User: What is the target?

Advisor: It is dihydroneopterin aldolase, a folate-pathway enzyme, from an unclassified Burkholderiales bacterium.

User: The binder is a 93-residue minibinder. Where does it sit, given these sequences?

Target: MATLLSDPRLAQCRCIFLRDWVVEANIGVYSNERGVMQRLLLNVDLYVRLSESTPARDAIEEVVDYDLIRDVVRNRLAQGHVNLQETLVDDVASELLRHPAAVAVRVASEKTEIYENVAGIGVEILRFRDSP

Starting binder: MTAFWRLLRRLRRLPPRSPAVRNVRYVLEFYFTSPFPFEDEALERAFRRLVAVLDDLDPGGRDPAIRGFKEEWRGALDGGRVSEYFARIRAER

Here is the predicted structure of the unmutated complex.
Amino acid sequence: MATLLSDPRLAQCRCIFLRDWVVEANIGVYSNERGVMQRLLLNVDLYVRLSESTPARDAIEEVVDYDLIRDVVRNRLAQGHVNLQETLVDDVASELLRHPAAVAVRVASEKTEIYENVAGIGVEILRFRDSP
Amino acid sequence: MTAFWRLLRRLRRLPPRSPAVRNVRYVLEFYFTSPFPFEDEALERAFRRLVAVLDDLDPGGRDPAIRGFKEEWRGALDGGRVSEYFARIRAER
Repeated sequence: MATLLSDPRLAQCRCIFLRDWVVEANIGVYSNERGVMQRLLLNVDLYVRLSESTPARDAIEEVVDYDLIRDVVRNRLAQGHVNLQETLVDDVASELLRHPAAVAVRVASEKTEIYENVAGIGVEILRFRDSP
Repeated sequence: MTAFWRLLRRLRRLPPRSPAVRNVRYVLEFYFTSPFPFEDEALERAFRRLVAVLDDLDPGGRDPAIRGFKEEWRGALDGGRVSEYFARIRAER
């Protein structure tokens, strides 16, 4: 990962990820944004301990389900209007870190339709299980 | 208490050598301890994985906790009361 600090805590982890997921979200602080779905581009990397996520028998029940990330995001968006992209990414990250095997999570959210000459504008966080 | 939470207690006591048992326990606890209920579809998907693990773990149907859960879950499915069953599980948490 070109932009992430190398961290020994990630050395024994598997990354489960969701790349470039386009969702429609009820988001924004301005009155003209309420009741109007906006497109977001989401990226999520979930780092889970190898010791708790490695299959022994090549069976899908032995691994963390990729749908977990999608379920968490959909659950958060279904809770109603979100004012800030920061709130969305913070809440998704906090929820994913409840998984016992989770060590770290990266969550990025971008609005892709705000400026003509900008591919996206948004926020990104990286959180570790033991971080305050 | 539903048979679900008795089942999860039973699974915690098993030797930690089964990645499948560990994973389904983790994900089911994850979904049912969230402050906001997940959709029935997500919970049903998790239950399908759980049943597959239980079938493999106890093919003879000898474990009372496993059998009790399977009977209770089958009843909810057949009766069309899946949403009520999930709500009951959450209420008992």

Advisor: Its second and third helices and their connecting loop cover an acidic target surface, including E52, E61, E62, D65, D71 and E95, and a patch formed by L68, V72 and H99. Every structure and binding outcome here is computed, not measured. Each mutant is built on and compared with the incumbent, the best design so far.

User: Is the F30S/Y31S mutant worth pursuing for binding?

Advisor: No, it is predicted to bind far worse. In the starting binder's second helix, F30 lies against target L68, V72, E95, R98 and H99, while Y31 touches L68 and hydrogen-bonds to D71. With serines, no reliable pose emerges, probably because they cover so little of this patch.

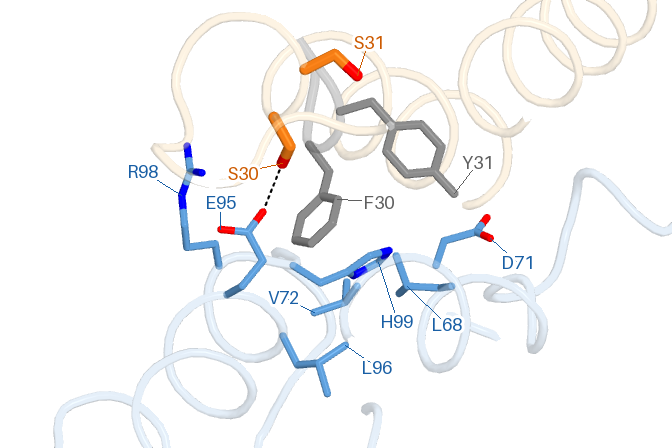
F30S and Y31S near target L68, D71, V72 and H99, with old side chains gray, new ones orange and target residues blue. Dashes in these pictures mark polar contacts in a single prediction; only those that persist from model to model count as bonds in the text.

User: Is R12K/F38Y/A42P/R88A expected to keep, gain or lose binding?

Advisor: It is likely to gain, and becomes the incumbent. In the binder's loop, Y38 retains phenylalanine's contacts with target D71, V72 and N75 and adds a hydrogen bond to E95. P42, in the third helix, meets D71 as alanine does; positions 12 and 88 make no lasting contact. The new hydroxyl plausibly helps, though it isn't tested alone.

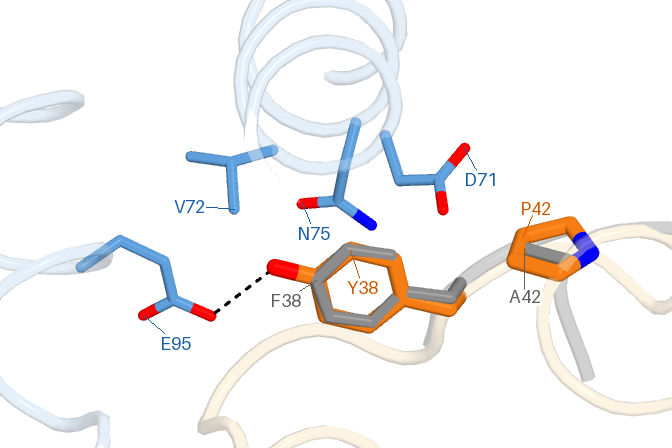
F38Y and A42P beside target D71, V72, N75 and E95.

User: Would A52V/A76V be preferred over the incumbent?

Advisor: Yes, it is predicted to bind better, and both mutations carry forward. On the binder's third helix, A52 only grazes target E61, whereas valine rests against it, perhaps filling a gap. Binder position 76 has no consistent target contact, though an indirect contribution is possible.

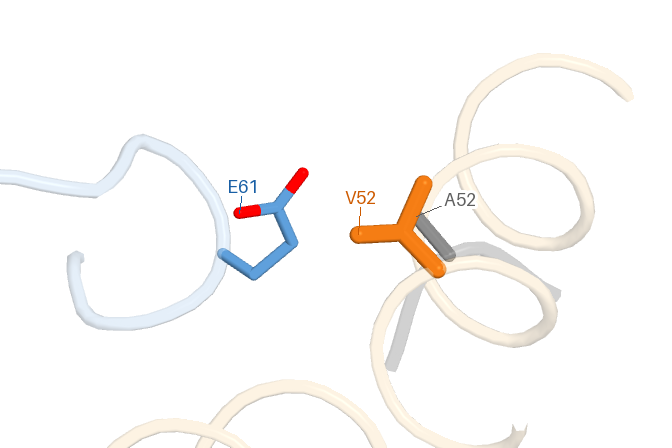
A52V beside target E61.

User: Could T33Q/P42K give a tighter hold?

Advisor: No, the modelled hold is much looser. Binder T33 hydrogen-bonds to target R98, which glutamine hardly reaches. K42 gains a salt bridge to target D71, but binder R45 loses its bridge to D65 and its packing against D67. A new charge pair may not repay disturbing existing ones.

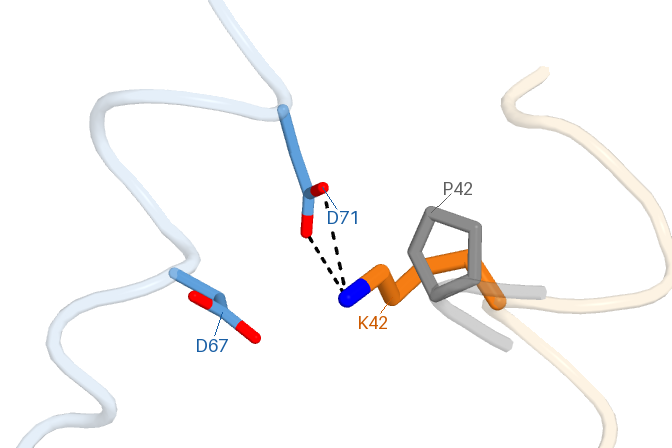
P42K near target D67 and D71.

User: Does A20V/Y26H undermine what the incumbent does well?

Advisor: Yes, predicted binding falls sharply. In the binder's second helix, Y26 hydrogen-bonds to target E52 and lies against E52, H99 and P100; histidine keeps only P100. V20 adds target E62 to alanine's E61 contact, but binder P19 and N23 lose packing there. The smaller ring and a shifted helix could both contribute.

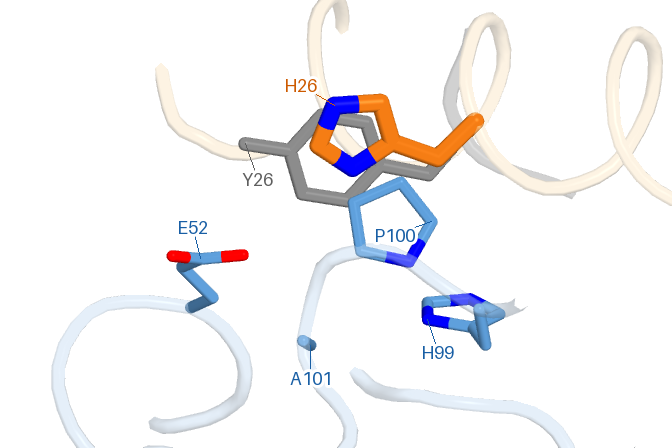
Y26H near target E52, H99, P100 and A101.

User: Is S34D/V52Y neutral for binding?

Advisor: No, it is predicted to be very detrimental. The binder's loop residue S34 hydrogen-bonds to target E95; aspartate puts a negative charge beside that glutamate, although it pairs with R98. Y52 reaches target I60 as well as E61, while binder N23 loses packing along E61 to V63. Repulsion and excess bulk are both plausible causes.

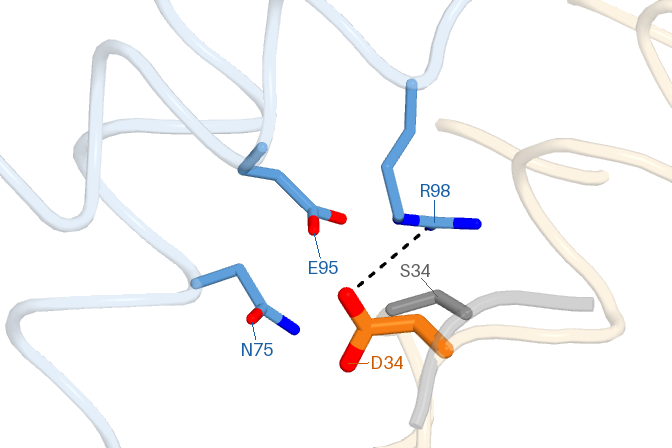
S34D near target N75, E95 and R98.

User: Is N23H/V27F/R45Y/D56E worth pursuing?

Advisor: No, it is expected to bind far worse. Binder R45 bridges to target D65 and D71, which uncharged tyrosine cannot do. H23 trades asparagine's hydrogen bonds to the target backbone at E61 and V63 for E52 and E62. F27 reaches target D65, and E56 keeps the R57 bridge but approaches the like-charged E61. Losing arginine on this acidic surface is one likely cost.

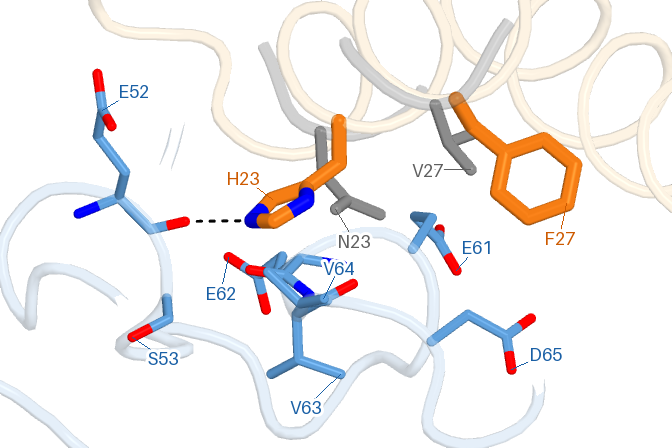
N23H and V27F near target E52 and E61 through D65.

User: Should V27S/L43Y keep, gain or lose binding?

Advisor: It is predicted to gain, making it the incumbent. Binder V27 only brushes target L68, and neither S27 nor Y43 makes steady target contact. Elsewhere, binder N23 adds a hydrogen bond to target V64's backbone, Y31 and R45 pack against D71 and D65 respectively, and Y38 leaves V72. Any benefit appears indirect.

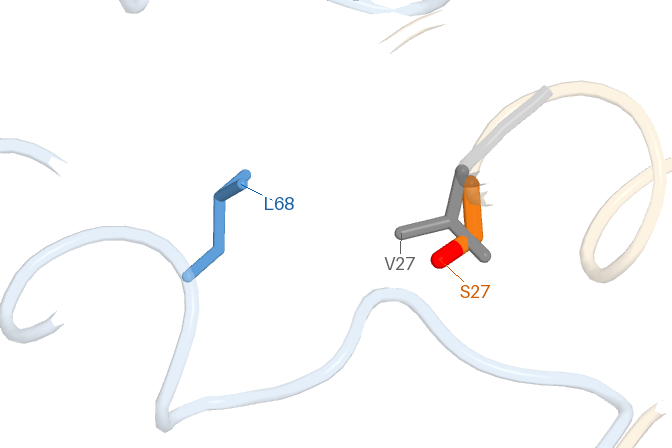
V27S near target L68.

User: Would Y31L/P37I/E41Q/V53G be preferred for engaging the target?

Advisor: No, the predictions strongly favor the incumbent, and the mutant finds no dependable pose. It gives up binder Y31's ring against target L68 and D71, E41's salt bridge to R70, and V53's side chain against E61. It also replaces the rigid loop proline whose backbone bonds to target N75. The blame can't be divided.

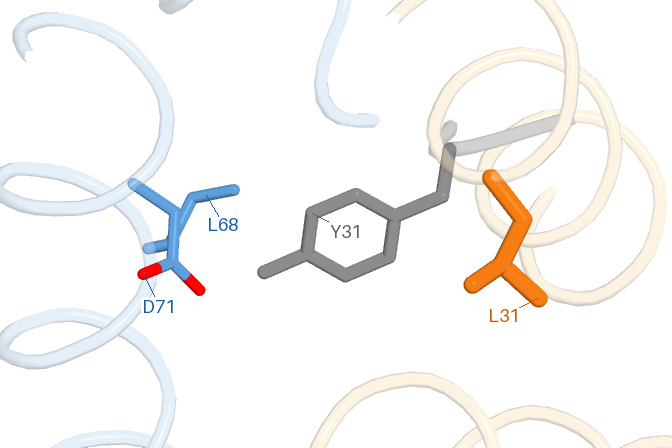
Y31L near target L68 and D71.

User: Could A20R/P42V tighten the hold?

Advisor: No, the predicted hold is looser. Binder R20 touches target E62 as well as E61 but forms no salt bridge, and V42 meets D71 as proline does. Binder R45 and R49 lose packing against target D65 and E61 respectively, suggesting the third helix sits less snugly.

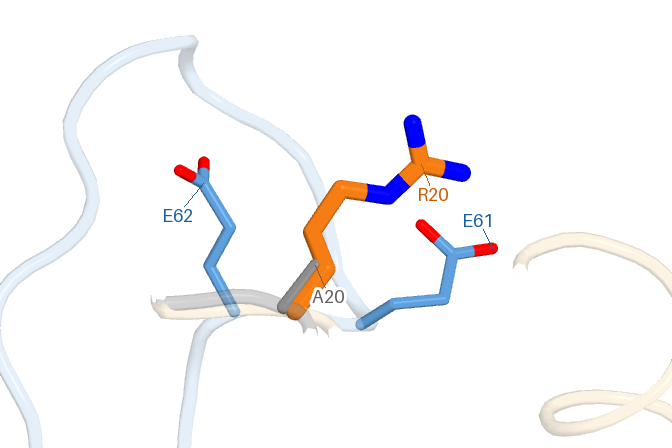
A20R beside target E61 and E62.

User: Does A20K/R22S/N23K/Y31K undermine the incumbent's strengths?

Advisor: Yes, predicted binding drops severely, with no credible pose. In the incumbent, A20 touches target E61, R22 bonds to S51's backbone, N23 bonds to the backbone at E61, V63 and V64, and Y31 covers L68. Lysines complement the target's charge, but probably cannot replace a short amide or a flat ring.

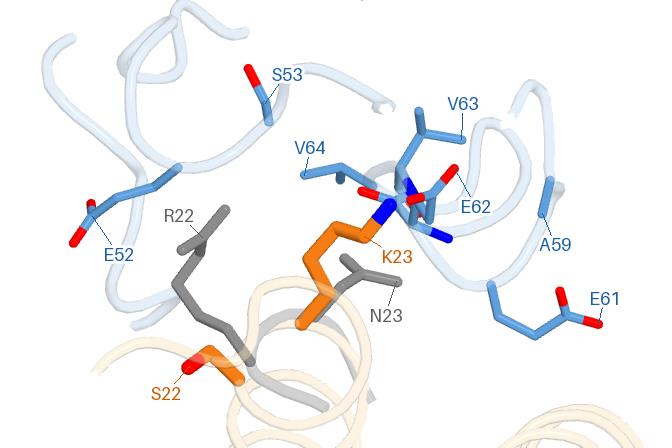
N23K and R22S, laid onto the earlier design's pose, near target E52 and E61 through V64.

User: Is F30H/P42H a neutral change?

Advisor: No, it is modelled as highly detrimental. Binder H30 keeps target L68, E95, H99 and the backbone bond to R98, but loses phenylalanine's packing against V72 and R98. Binder Y31 also slips off L68, while H42 still touches D71. A smaller, more polar ring may suit this partly hydrophobic patch poorly.

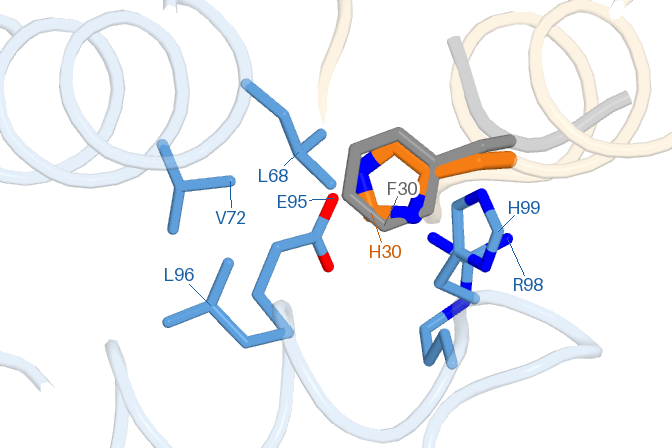
F30H among target L68, V72, E95, R98 and H99.

User: Is Y26N/Y38K worth pursuing?

Advisor: No, predicted binding is much weaker. Binder N26 preserves the hydrogen bond to target E52 but packs only against P100, losing H99 and A101. K38 scarcely touches target N75 and loses tyrosine's contacts with D71 and E95. Retaining a hydrogen bond apparently cannot offset losing both rings.

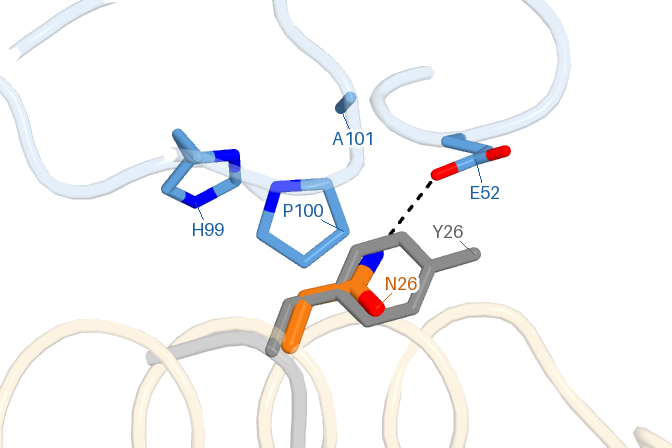
Y26N near target E52, H99, P100 and A101.

User: Is Y31N/P42L expected to keep, gain or lose binding?

Advisor: It is likely to lose binding. Binder N31 makes none of tyrosine's contacts with target L68 and D71, presumably being too short. L42 still touches D71, but binder R45 and V52 lose packing against target D65 and E61 respectively, so position 42 may matter too.

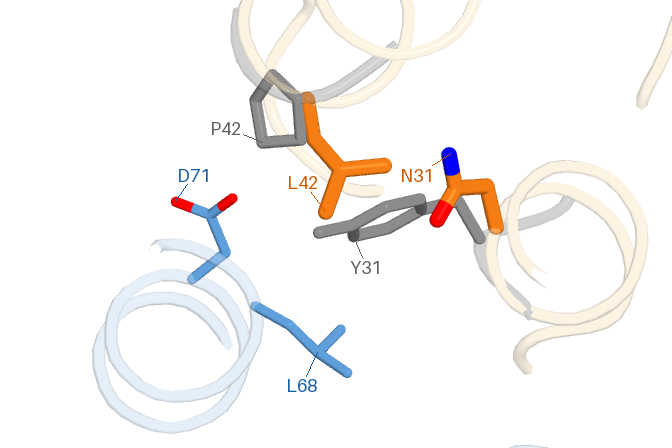
Y31N and P42L near target L68 and D71.

User: Would A20R/Y38V be preferred over the incumbent?

Advisor: No, the incumbent is predicted to bind far better. Binder R20 reaches target E62 but approaches the positive R57. V38 loses target D71 and E95 and only skims N75, while binder P37 loses its backbone bond to N75. The loop seems to rearrange without the ring, and binder F36's new contacts evidently don't compensate.

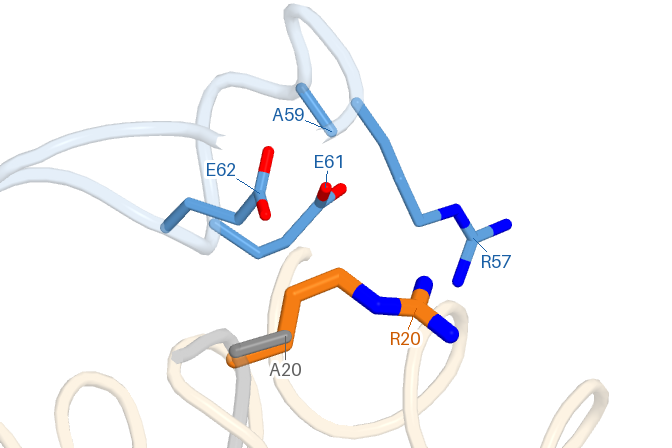
A20R near target R57, E61 and E62.

User: Could Y26F/Y31F give a tighter hold?

Advisor: No, the predicted hold stays similar, so the incumbent remains. The binder loses its hydroxyl bonds to target E52 and D71, yet both phenylalanines keep all the packing. This suggests the rings matter more than the hydroxyls.

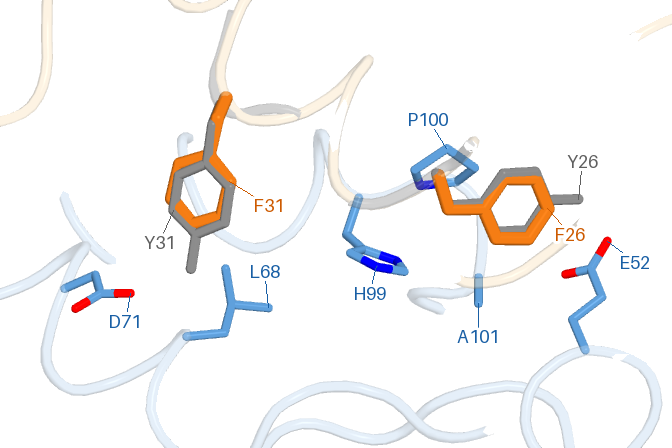
Y26F and Y31F near target E52, L68, D71, H99 and P100.

User: Which design is best overall?

Advisor: The one carrying R12K, V27S, F38Y, A42P, L43Y, A52V, A76V and R88A. It has a confidently modelled interface and is predicted to bind far better than the start.

Its sequence: MTAFWRLLRRLKRLPPRSPAVRNVRYSLEFYFTSPFPYEDEPYERAFRRLVVVLDDLDPGGRDPAIRGFKEEWRGVLDGGRVSEYFAAIRAER

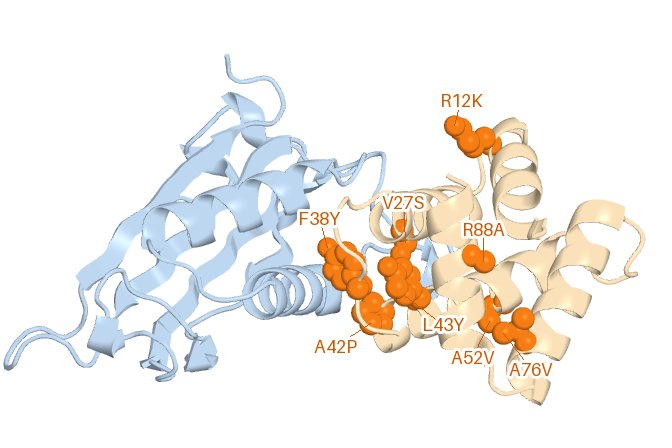
The final complex, with the target pale blue, the binder pale orange and side chains that differ from the start as orange spheres.

User: What does this target want from a binder?

Advisor: The predictions favor aromatic coverage: tyrosine or phenylalanine at binder positions 26, against target H99 and P100, and 31, against L68 and D71; phenylalanine at 30, over L68 and V72; and tyrosine at 38, reaching E95.

Around these, they favor binder N23 bonding to the target backbone, T33 and S34 bonding to R98 and E95, and R45 and R49 pairing with the acidic surface around D65. Compact side chains suit the remaining spots: alanine at 20, proline at 42 and valine at 52.

They disfavor small or charged replacements for the rings, an acid facing target E95, and positive charges added merely because the target is acidic. Since every mutant combines mutations, each preference for a single position remains an inference.